Interviewer: The starting design is a nanobody against an HPt domain-containing protein from Geoalkalibacter.

The target reads: MSSNTLPPPVDLTDLIEDLGSQKSVISSLIEQFNIDCPRYVRTLNEAICQKDGAKIEKTAHSMKSLLGIFQALQAYALAEEVEQRGRENKFEGIDALAVELNQEVERVQTYLARF

The nanobody reads: QVQLVESGGGLVQAGDSLRLSCAASGRTIYVANMAWFRQAPGKEREFVAAINWYGGKTYYADSVRGRFTISKDNAKNTVNLRMNSLKSEDTAIYYCAAKRLGFGRNVPAESVYNYWGQGTQVTVSS

Predicted starting complex, target first:
């Protein structure tokens, strides 16, 4: 399957409805996402290296909160799995999962850049 | 993190009016809706009213429609509930709540609210 046939990485319908005519708020939310989300990815990678399950869980939870604003369901589901593994201290394969999460976050950022 | 602080509760007589306020602070850019819920003794917490933070659309439970008015003050980051024609059945603890942007469209559903105040008591006597 070609990656070009993937569903869009975000769904802005609910966000647009919530914001009404205040389009400038969308830009501010995207700016904050672009600051915070890469920092969370770095923190997550560090926590994985340290096998710090509590920090993995907390960081993934924060990423879910940001991803939810944009209904980034694919990235959100990956962050949720990382969060669960952190909560349960289950580190097998978590590096590969974190790579997949980062790739999906980059897809979100690329999509949001057109706004 | 959003912090919510209610004020304005108290003891009043049936037929009176009362105004509740909820002050929001913290990362309020992420708030989609502010709402009031209430819990009477021995009952489940129930939806009263909500307002969309940015667009101003309002929602009311049938039991308060026409008597209660929700509004917001952008300058003060507050949401107000004006309660007119109060009845003894309006006696409850009133809670302010906030729903985050991008989560859930069922505005009256308690489960979509992420942040909660500590509540303020409203008592309506005859």
């Amino acid at each position: 399957m070609s990656s070009n046939t993937l569903p869009p990485p975000v769904d802005l319908t609910d966000l647009i409805e919530d914001l009404g005519s205040q389009k400038s708020v969308i830009s501010s939310l995207i700016e904050q996402f672009n600051i915070d989300c890469p920092r969370y990815v770095r923190t997550l990678n560090e926590a994985i290296c340290q096998k710090d399950g509590a920090k993995i869980e907390k960081t993934a939870h924060s990423m879910k909160s940001l991803l939810g604003i944009f209904q980034a369901l694919q990235a959100y589901a990956l962050a949720e799995e990382v969060e669960q593994r952190g909560r349960e201290n289950k580190f097998e394969g978590i590096d590969a999962l974190a790579v997949e999460l980062n790739q999906e976050v980059e897809r979100v950022q690329t999509y949001l850049a057109r706004f | 993190q959003v912090q919510l602080v209610e004020s304005g509760g108290g003891l009043v007589q049936a037929g009176d009016s009362l105004r509740l306020s909820c002050a929001a602070s913290g990362r309020t850019i992420y708030v989609a809706n502010m709402a009031w819920f209430r819990q009477a003794p021995g009952k489940e917490r129930e939806f009263v009213a909500a307002i969309n933070w940015y667009g101003g659309k309002t929602y009311y439970a049938d039991s308060v429609r026409g008597r209660f008015t929700i509004s917001k003050d952008n300058a003060k980051n507050t949401v107000n509930l004006r309660m007119n024609s109060l009845k003894s059945e309006d006696t409850a603890i009133y809670y302010c709540a906030a729903k985050r942007l991008g989560f859930g469209r069922n505005v009256p559903a308690e489960s979509v609210y992420n942040y909660w105040g500590q509540g303020t008591q409203v008592t309506v006597s005859s």

How does it sit?

Designer: All structures and binding outcomes here are computed, not measured. Numbering is sequential along each chain, not by an antibody scheme.

In the binder's CDR1, Ile29 and Tyr30 rest on target Leu29, while Arg27 pairs with Asp36. In CDR2, Asn52 hydrogen-bonds to the backbone of target Asp18. In CDR3, Leu101 lies among target leucines, and Lys99 and Arg105 form salt bridges with Asp18 and Asp14 respectively.

Interviewer: Each step is compared with the parent, the best design so far. The first combines Y30W, G55T and L101S. Tyr30 touches target Leu29 and Ile69, Gly55 grazes Asp18, and Leu101 meets Leu15, Asp18, Leu19 and Leu29. Is this a weaker binder?

Designer: Yes, it is predicted to be weaker, with no reliable pose. Serine may leave the leucine patch uncovered, but the three effects can't be separated.

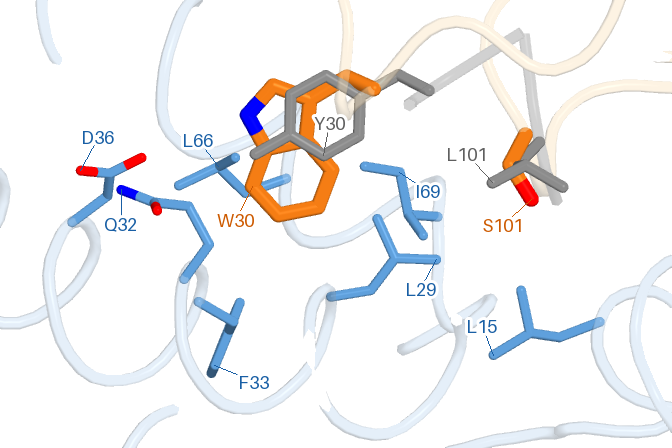
Y30W and L101S, with old side chains gray, new ones orange, and target residues including Leu15, Leu29 and Ile69 blue. These views use one predicted model apiece and draw its polar contacts as dashes; the text counts only contacts that most of the models share.

Interviewer: Tyr54 lies against target Leu19, Gln22 and Val25, with a backbone hydrogen bond to Gln22, and Phe103 covers Gly68. What's the binding outcome of Y54N with F103V?

Designer: A predicted reduction, and the placement becomes uncertain. Losing either aromatic ring could cost useful packing.

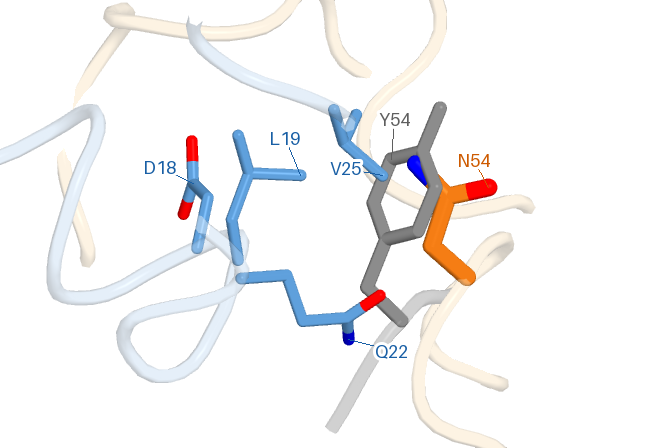
Y54N beside target Leu19, Gln22 and Val25.

Interviewer: Arg100 leans on target Ser65. Does the R100S variant hold on more tightly?

Designer: Seemingly not; its modelled grip stays similar, so the parent stands. Serine only brushes target Asp18, suggesting that the arginine contributes little.

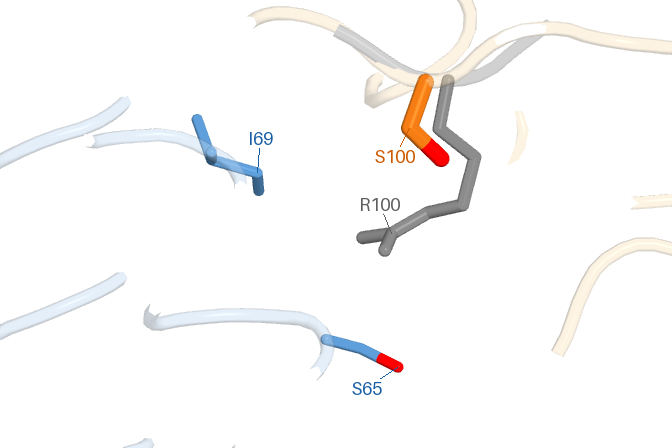
R100S near target Ser65 and Ile69.

Interviewer: Y30F and F103N change the rings on target Leu29 and Ile69, and on Gly68, respectively. Say whether they hurt or help.

Designer: They help in the prediction, and both enter the parent. Phe30 keeps those contacts and adds target Gln32 and Leu66. Asn103 scarcely reaches Asp18, and binder Gly102 loses its backbone hydrogen bond to target Gln71. Dropping the hydroxyl may suit this largely nonpolar patch, though neither substitution is isolated.

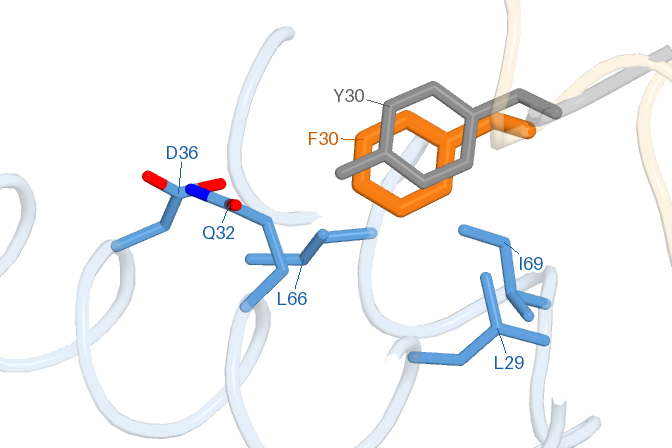
Y30F among target Leu29, Gln32, Leu66 and Ile69.

Interviewer: Arg27 pairs with target Asp36 near the like-charged Arg39, and Ile29 touches Leu29. After R27H and I29G, does the binder attach better?

Designer: No, it is expected to attach less well. Neither new residue keeps a steady contact, although Gly102 regains its bond to target Gln71. The lost salt bridge and packing probably outweigh any relief from repulsion.

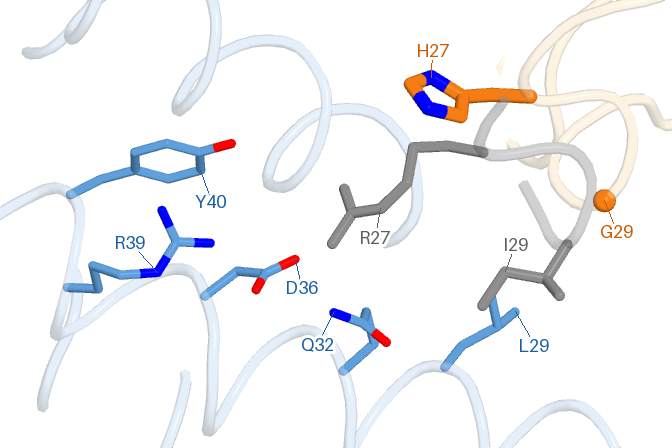
R27H and I29G opposite target Leu29, Asp36 and Arg39.

Interviewer: Asn103 makes only glancing contact with target Asp18. Does N103W weaken binding?

Designer: Yes, computed binding is weaker. Tryptophan merely skims target Gly68 and Tyr76, while Gly102's bond to Gln71 returns. In this version of the loop, the ring apparently can't settle against the surface.

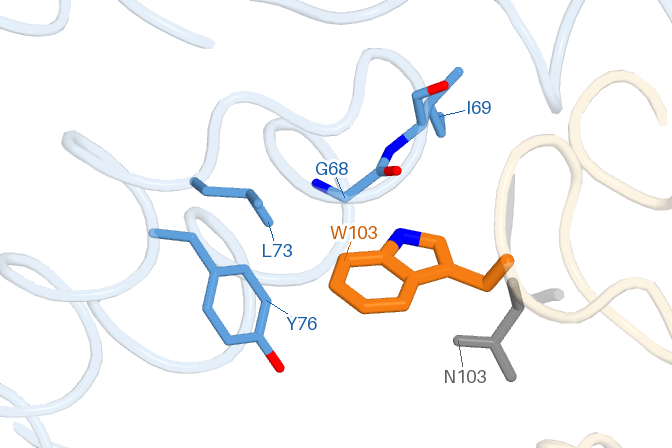
N103W near target Gly68 and Tyr76.

Interviewer: Ile29 rests on target Leu29, and Gly104 grazes Asp14 and Asp18. What comes of I29Y with G104S?

Designer: A large predicted reduction, with no dependable pose. Tyrosine might crowd the target helix, or serine might distort CDR3.

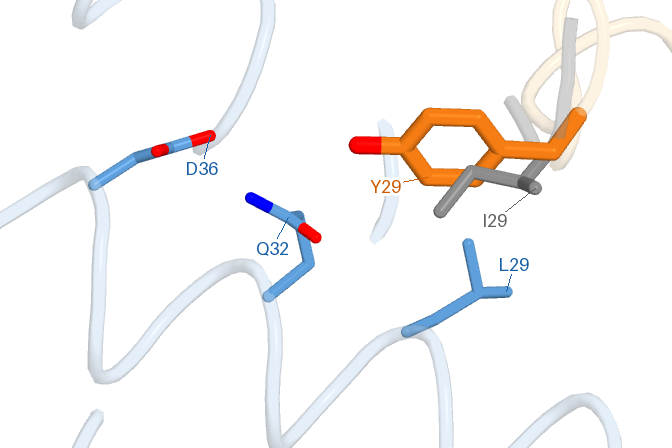
I29Y beside target Leu29, Gln32 and Asp36.

Interviewer: Next come R100M, L101P and N103W. Arg100 contacts target Ser65 and Ile69; Leu101 meets Leu15, Asp18, Leu19, Leu29 and Ile69; Asn103 brushes Asp18. Does this variant hold more tightly?

Designer: Seemingly yes, by the prediction, and it becomes the parent. Met100 keeps Ser65 and Ile69, and Pro101 touches Leu19 and Leu29. Trp103 now lies against target Ser65, Gly68 and Tyr76, hydrogen-bonding to Ser65's backbone. Arg27 and Gly102 gain hydrogen bonds to target Gln32 and Gln71, while Tyr54 loses its bond to Gln22.

Since N103W alone fares worse, context seems to matter. Proline restricts the backbone and may, perhaps with methionine, shape the loop so that the ring fits.

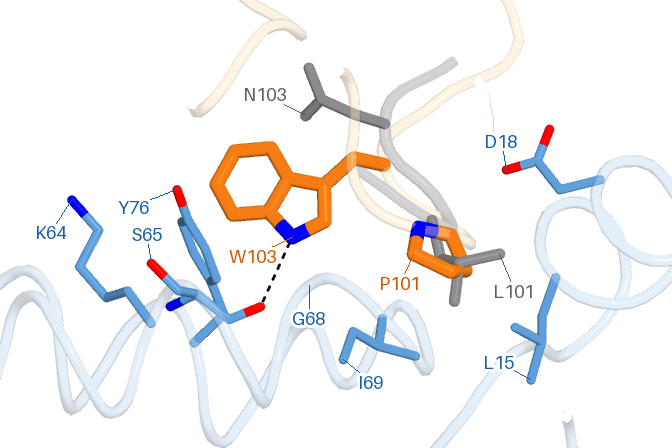
L101P and N103W with target Leu15, Ser65, Gly68 and Tyr76.

Interviewer: Gly104 now lightly touches target Asp14 and Gln71. Does G104D hurt or help?

Designer: It hurts predicted binding badly, leaving no trustworthy placement. A carboxylate could repel Asp14, or the loop may need glycine's small size and backbone freedom.

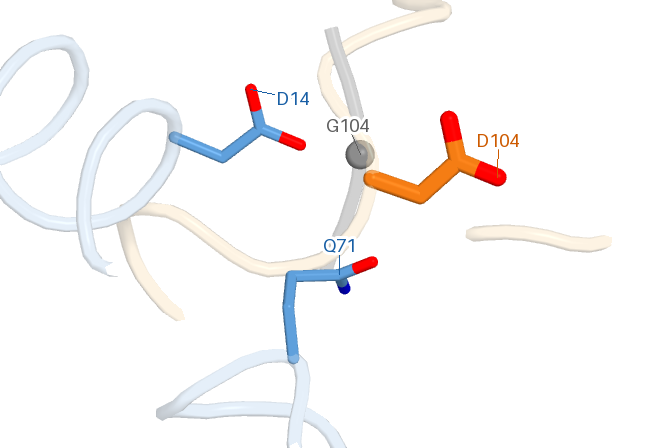
G104D laid onto the parent's pose, near target Asp14 and Gln71.

Interviewer: Phe30 contacts target Leu29, Gln32, Leu66 and Ile69, Pro101 meets Leu19 and Leu29, and Gly104 borders Asp14 and Gln71. Is attachment better after F30Y, P101K and G104D?

Designer: No, it is predicted to be far poorer, and the pose is unresolved. G104D already does great harm alone, so the others' share is unclear.

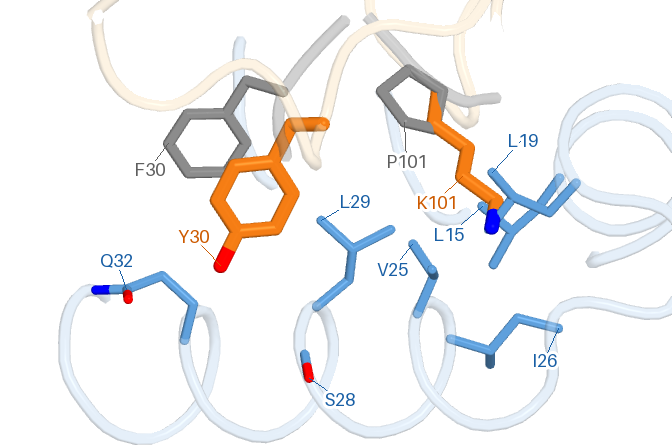
P101K and F30Y laid onto the parent's pose, with target Leu19, Leu29 and Gln32.

Interviewer: Met100 sits against target Ser65 and Ile69. Does M100Y make a weaker binder?

Designer: Yes, far weaker in the prediction, with no convincing pose. Arginine and serine are both tolerated in the starting loop, so the rigid, bulky ring may be the problem.

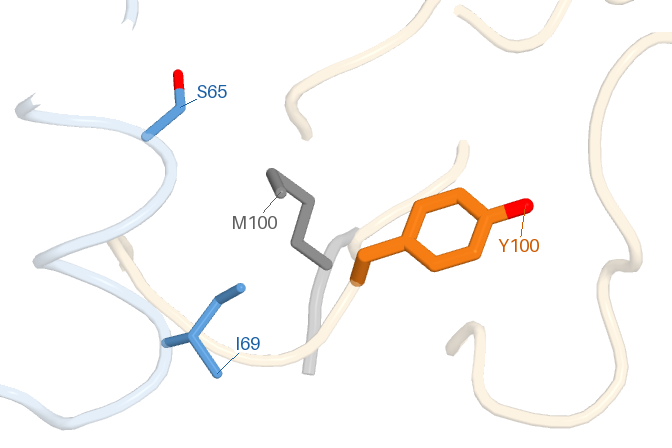
M100Y laid onto the parent's pose, beside target Ser65 and Ile69.

Interviewer: Arg27 hydrogen-bonds to target Gln32, and Pro101 rests on Leu19 and Leu29. What's the outcome of R27I with P101W?

Designer: A steep fall in computed binding, without a reliable pose. Isoleucine's side chain can't make that bond, and tryptophan may overfill proline's space; either could be responsible.

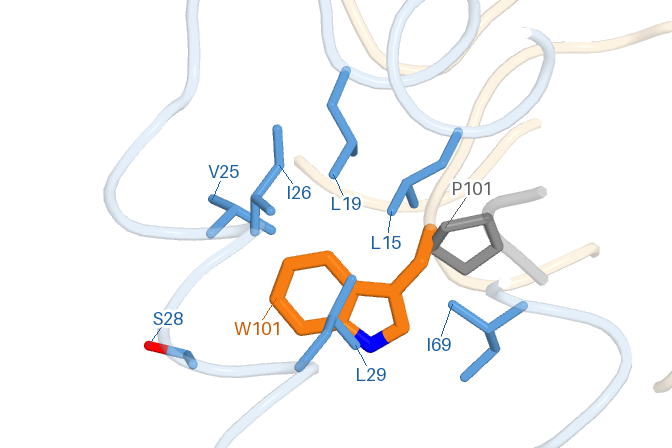
P101W laid onto the parent's pose, among target Leu15, Leu19 and Leu29.

Interviewer: M100N, P101L and W103F replace the residues covering target Ser65, Ile69, Leu19, Leu29, Gly68 and Tyr76. Is the hold tighter?

Designer: Seemingly not; the modelled grip loosens greatly, and the placement is doubtful. Phenylalanine lacks the ring NH that can bond to Ser65, asparagine is more polar than methionine, and leucine frees the backbone. Any of these may contribute.

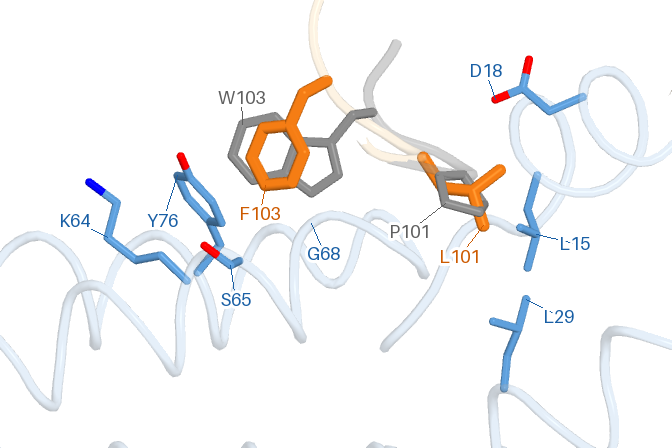
P101L and W103F with target Leu29, Ser65, Gly68 and Tyr76.

Interviewer: G104R puts a positive charge where glycine skims target Asp14 and Gln71. Say whether it hurts or helps.

Designer: It hurts severely in the prediction, and no clear pose emerges. With both charges faring badly, size or backbone shape is a likelier explanation than charge.

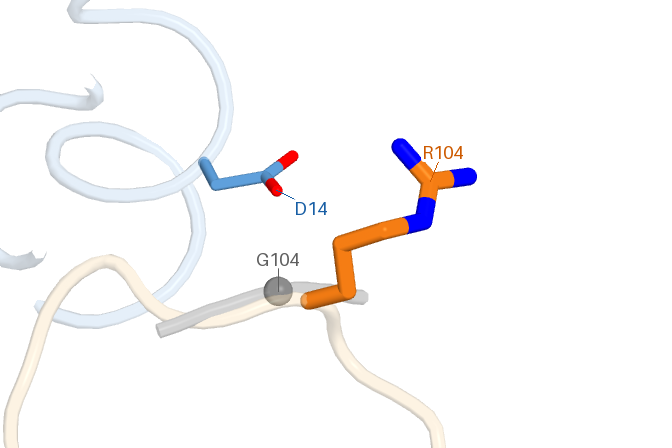
G104R near target Asp14.

Interviewer: After P101K alone, replacing the proline on target Leu19 and Leu29, does the binder attach better?

Designer: No, it is expected to attach far less well, with no settled pose. Lysine probably suits the nonpolar patch poorly, and it removes proline's constraint on the loop.

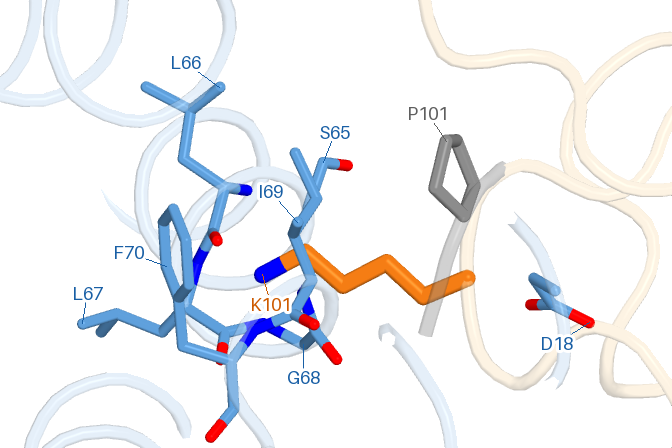
P101K laid onto the parent's pose, near target Asp18, Ser65 and Ile69.

Interviewer: Gly55 has no lasting target contact in this parent. Does G55T make a weaker binder?

Designer: No, a stronger one by the prediction, and it is carried forward. Thr55 only brushes target Glu17, Asp18 and Gly20, which hardly explains the gain. It might steady CDR2.

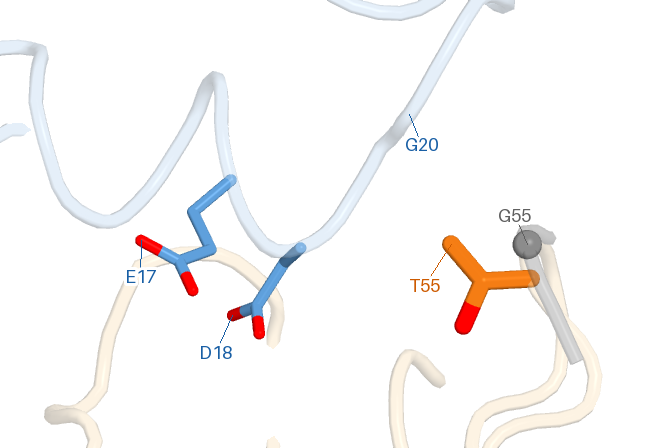
G55T beside target Glu17, Asp18 and Gly20.

Interviewer: Trp53 makes no steady contact with the target. What's the outcome of W53T?

Designer: No meaningful predicted shift, so the parent stays. Threonine makes none either, which probably explains the tolerance. Elsewhere, Pro101 picks up target Leu19, Phe30 loses Gln32, and Arg27 is no longer close to Arg39.

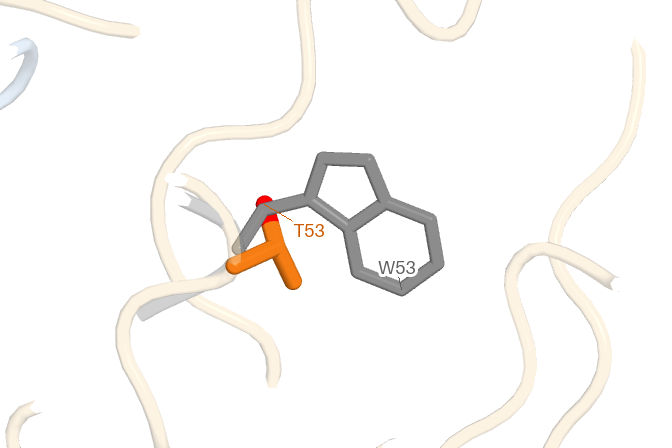
W53T, with no target residue close enough to be drawn.

Interviewer: Phe30 meets target Leu29, Gln32, Leu66 and Ile69; Met100 meets Ser65 and Ile69; Trp103 bonds to Ser65 and covers Gly68 and Tyr76. Do F30L, M100Y and W103S tighten the hold?

Designer: Seemingly not; the computed grip loosens sharply, with no credible pose. M100Y is damaging alone, and removing two well-packed rings may add to that.

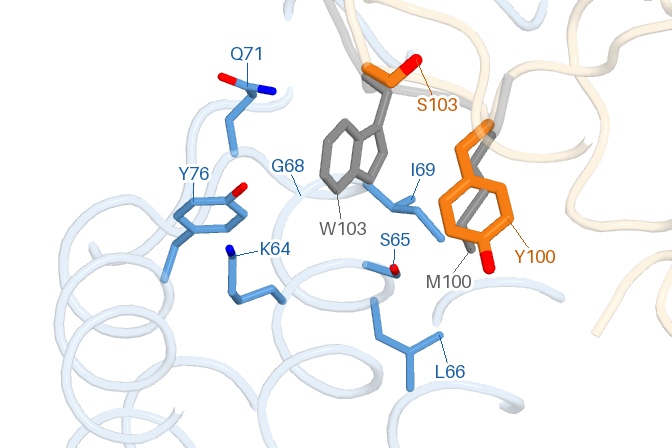
W103S and M100Y with target Ser65, Gly68, Ile69 and Tyr76.

Interviewer: Which design is best overall?

Designer: The one carrying Y30F, G55T, R100M, L101P and F103W relative to the start. It is predicted to bind far better, with a confidently modelled interface.

Its sequence is: QVQLVESGGGLVQAGDSLRLSCAASGRTIFVANMAWFRQAPGKEREFVAAINWYTGKTYYADSVRGRFTISKDNAKNTVNLRMNSLKSEDTAIYYCAAKMPGWGRNVPAESVYNYWGQGTQVTVSS

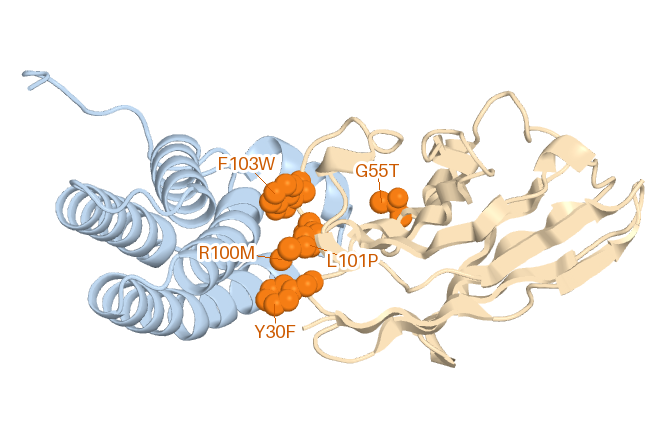
The final complex, with the target pale blue, the binder pale orange and side chains that differ from the start as orange spheres.

Interviewer: What does this target want from a binder?

Designer: The predictions favor nonpolar cover for target Leu29, Leu66 and Ile69, supplied by binder Ile29, Phe30, Met100 and Pro101, with Tyr54 on Leu19 and Val25. They favor Trp103 against target Ser65, Gly68 and Tyr76 when Met100 and Pro101 accompany it, and threonine over glycine at binder position 55.

Around that core, binder Arg27, Lys99 and Arg105 offer positive charges to target Asp36, Asp18 and Asp14, and Asn52 and Gly102 add hydrogen bonds, though no step isolates their worth.

The predictions argue against replacing binder Gly104, putting lysine at 101 or tyrosine at 100, and giving up the contacts of Arg27 and Ile29 together.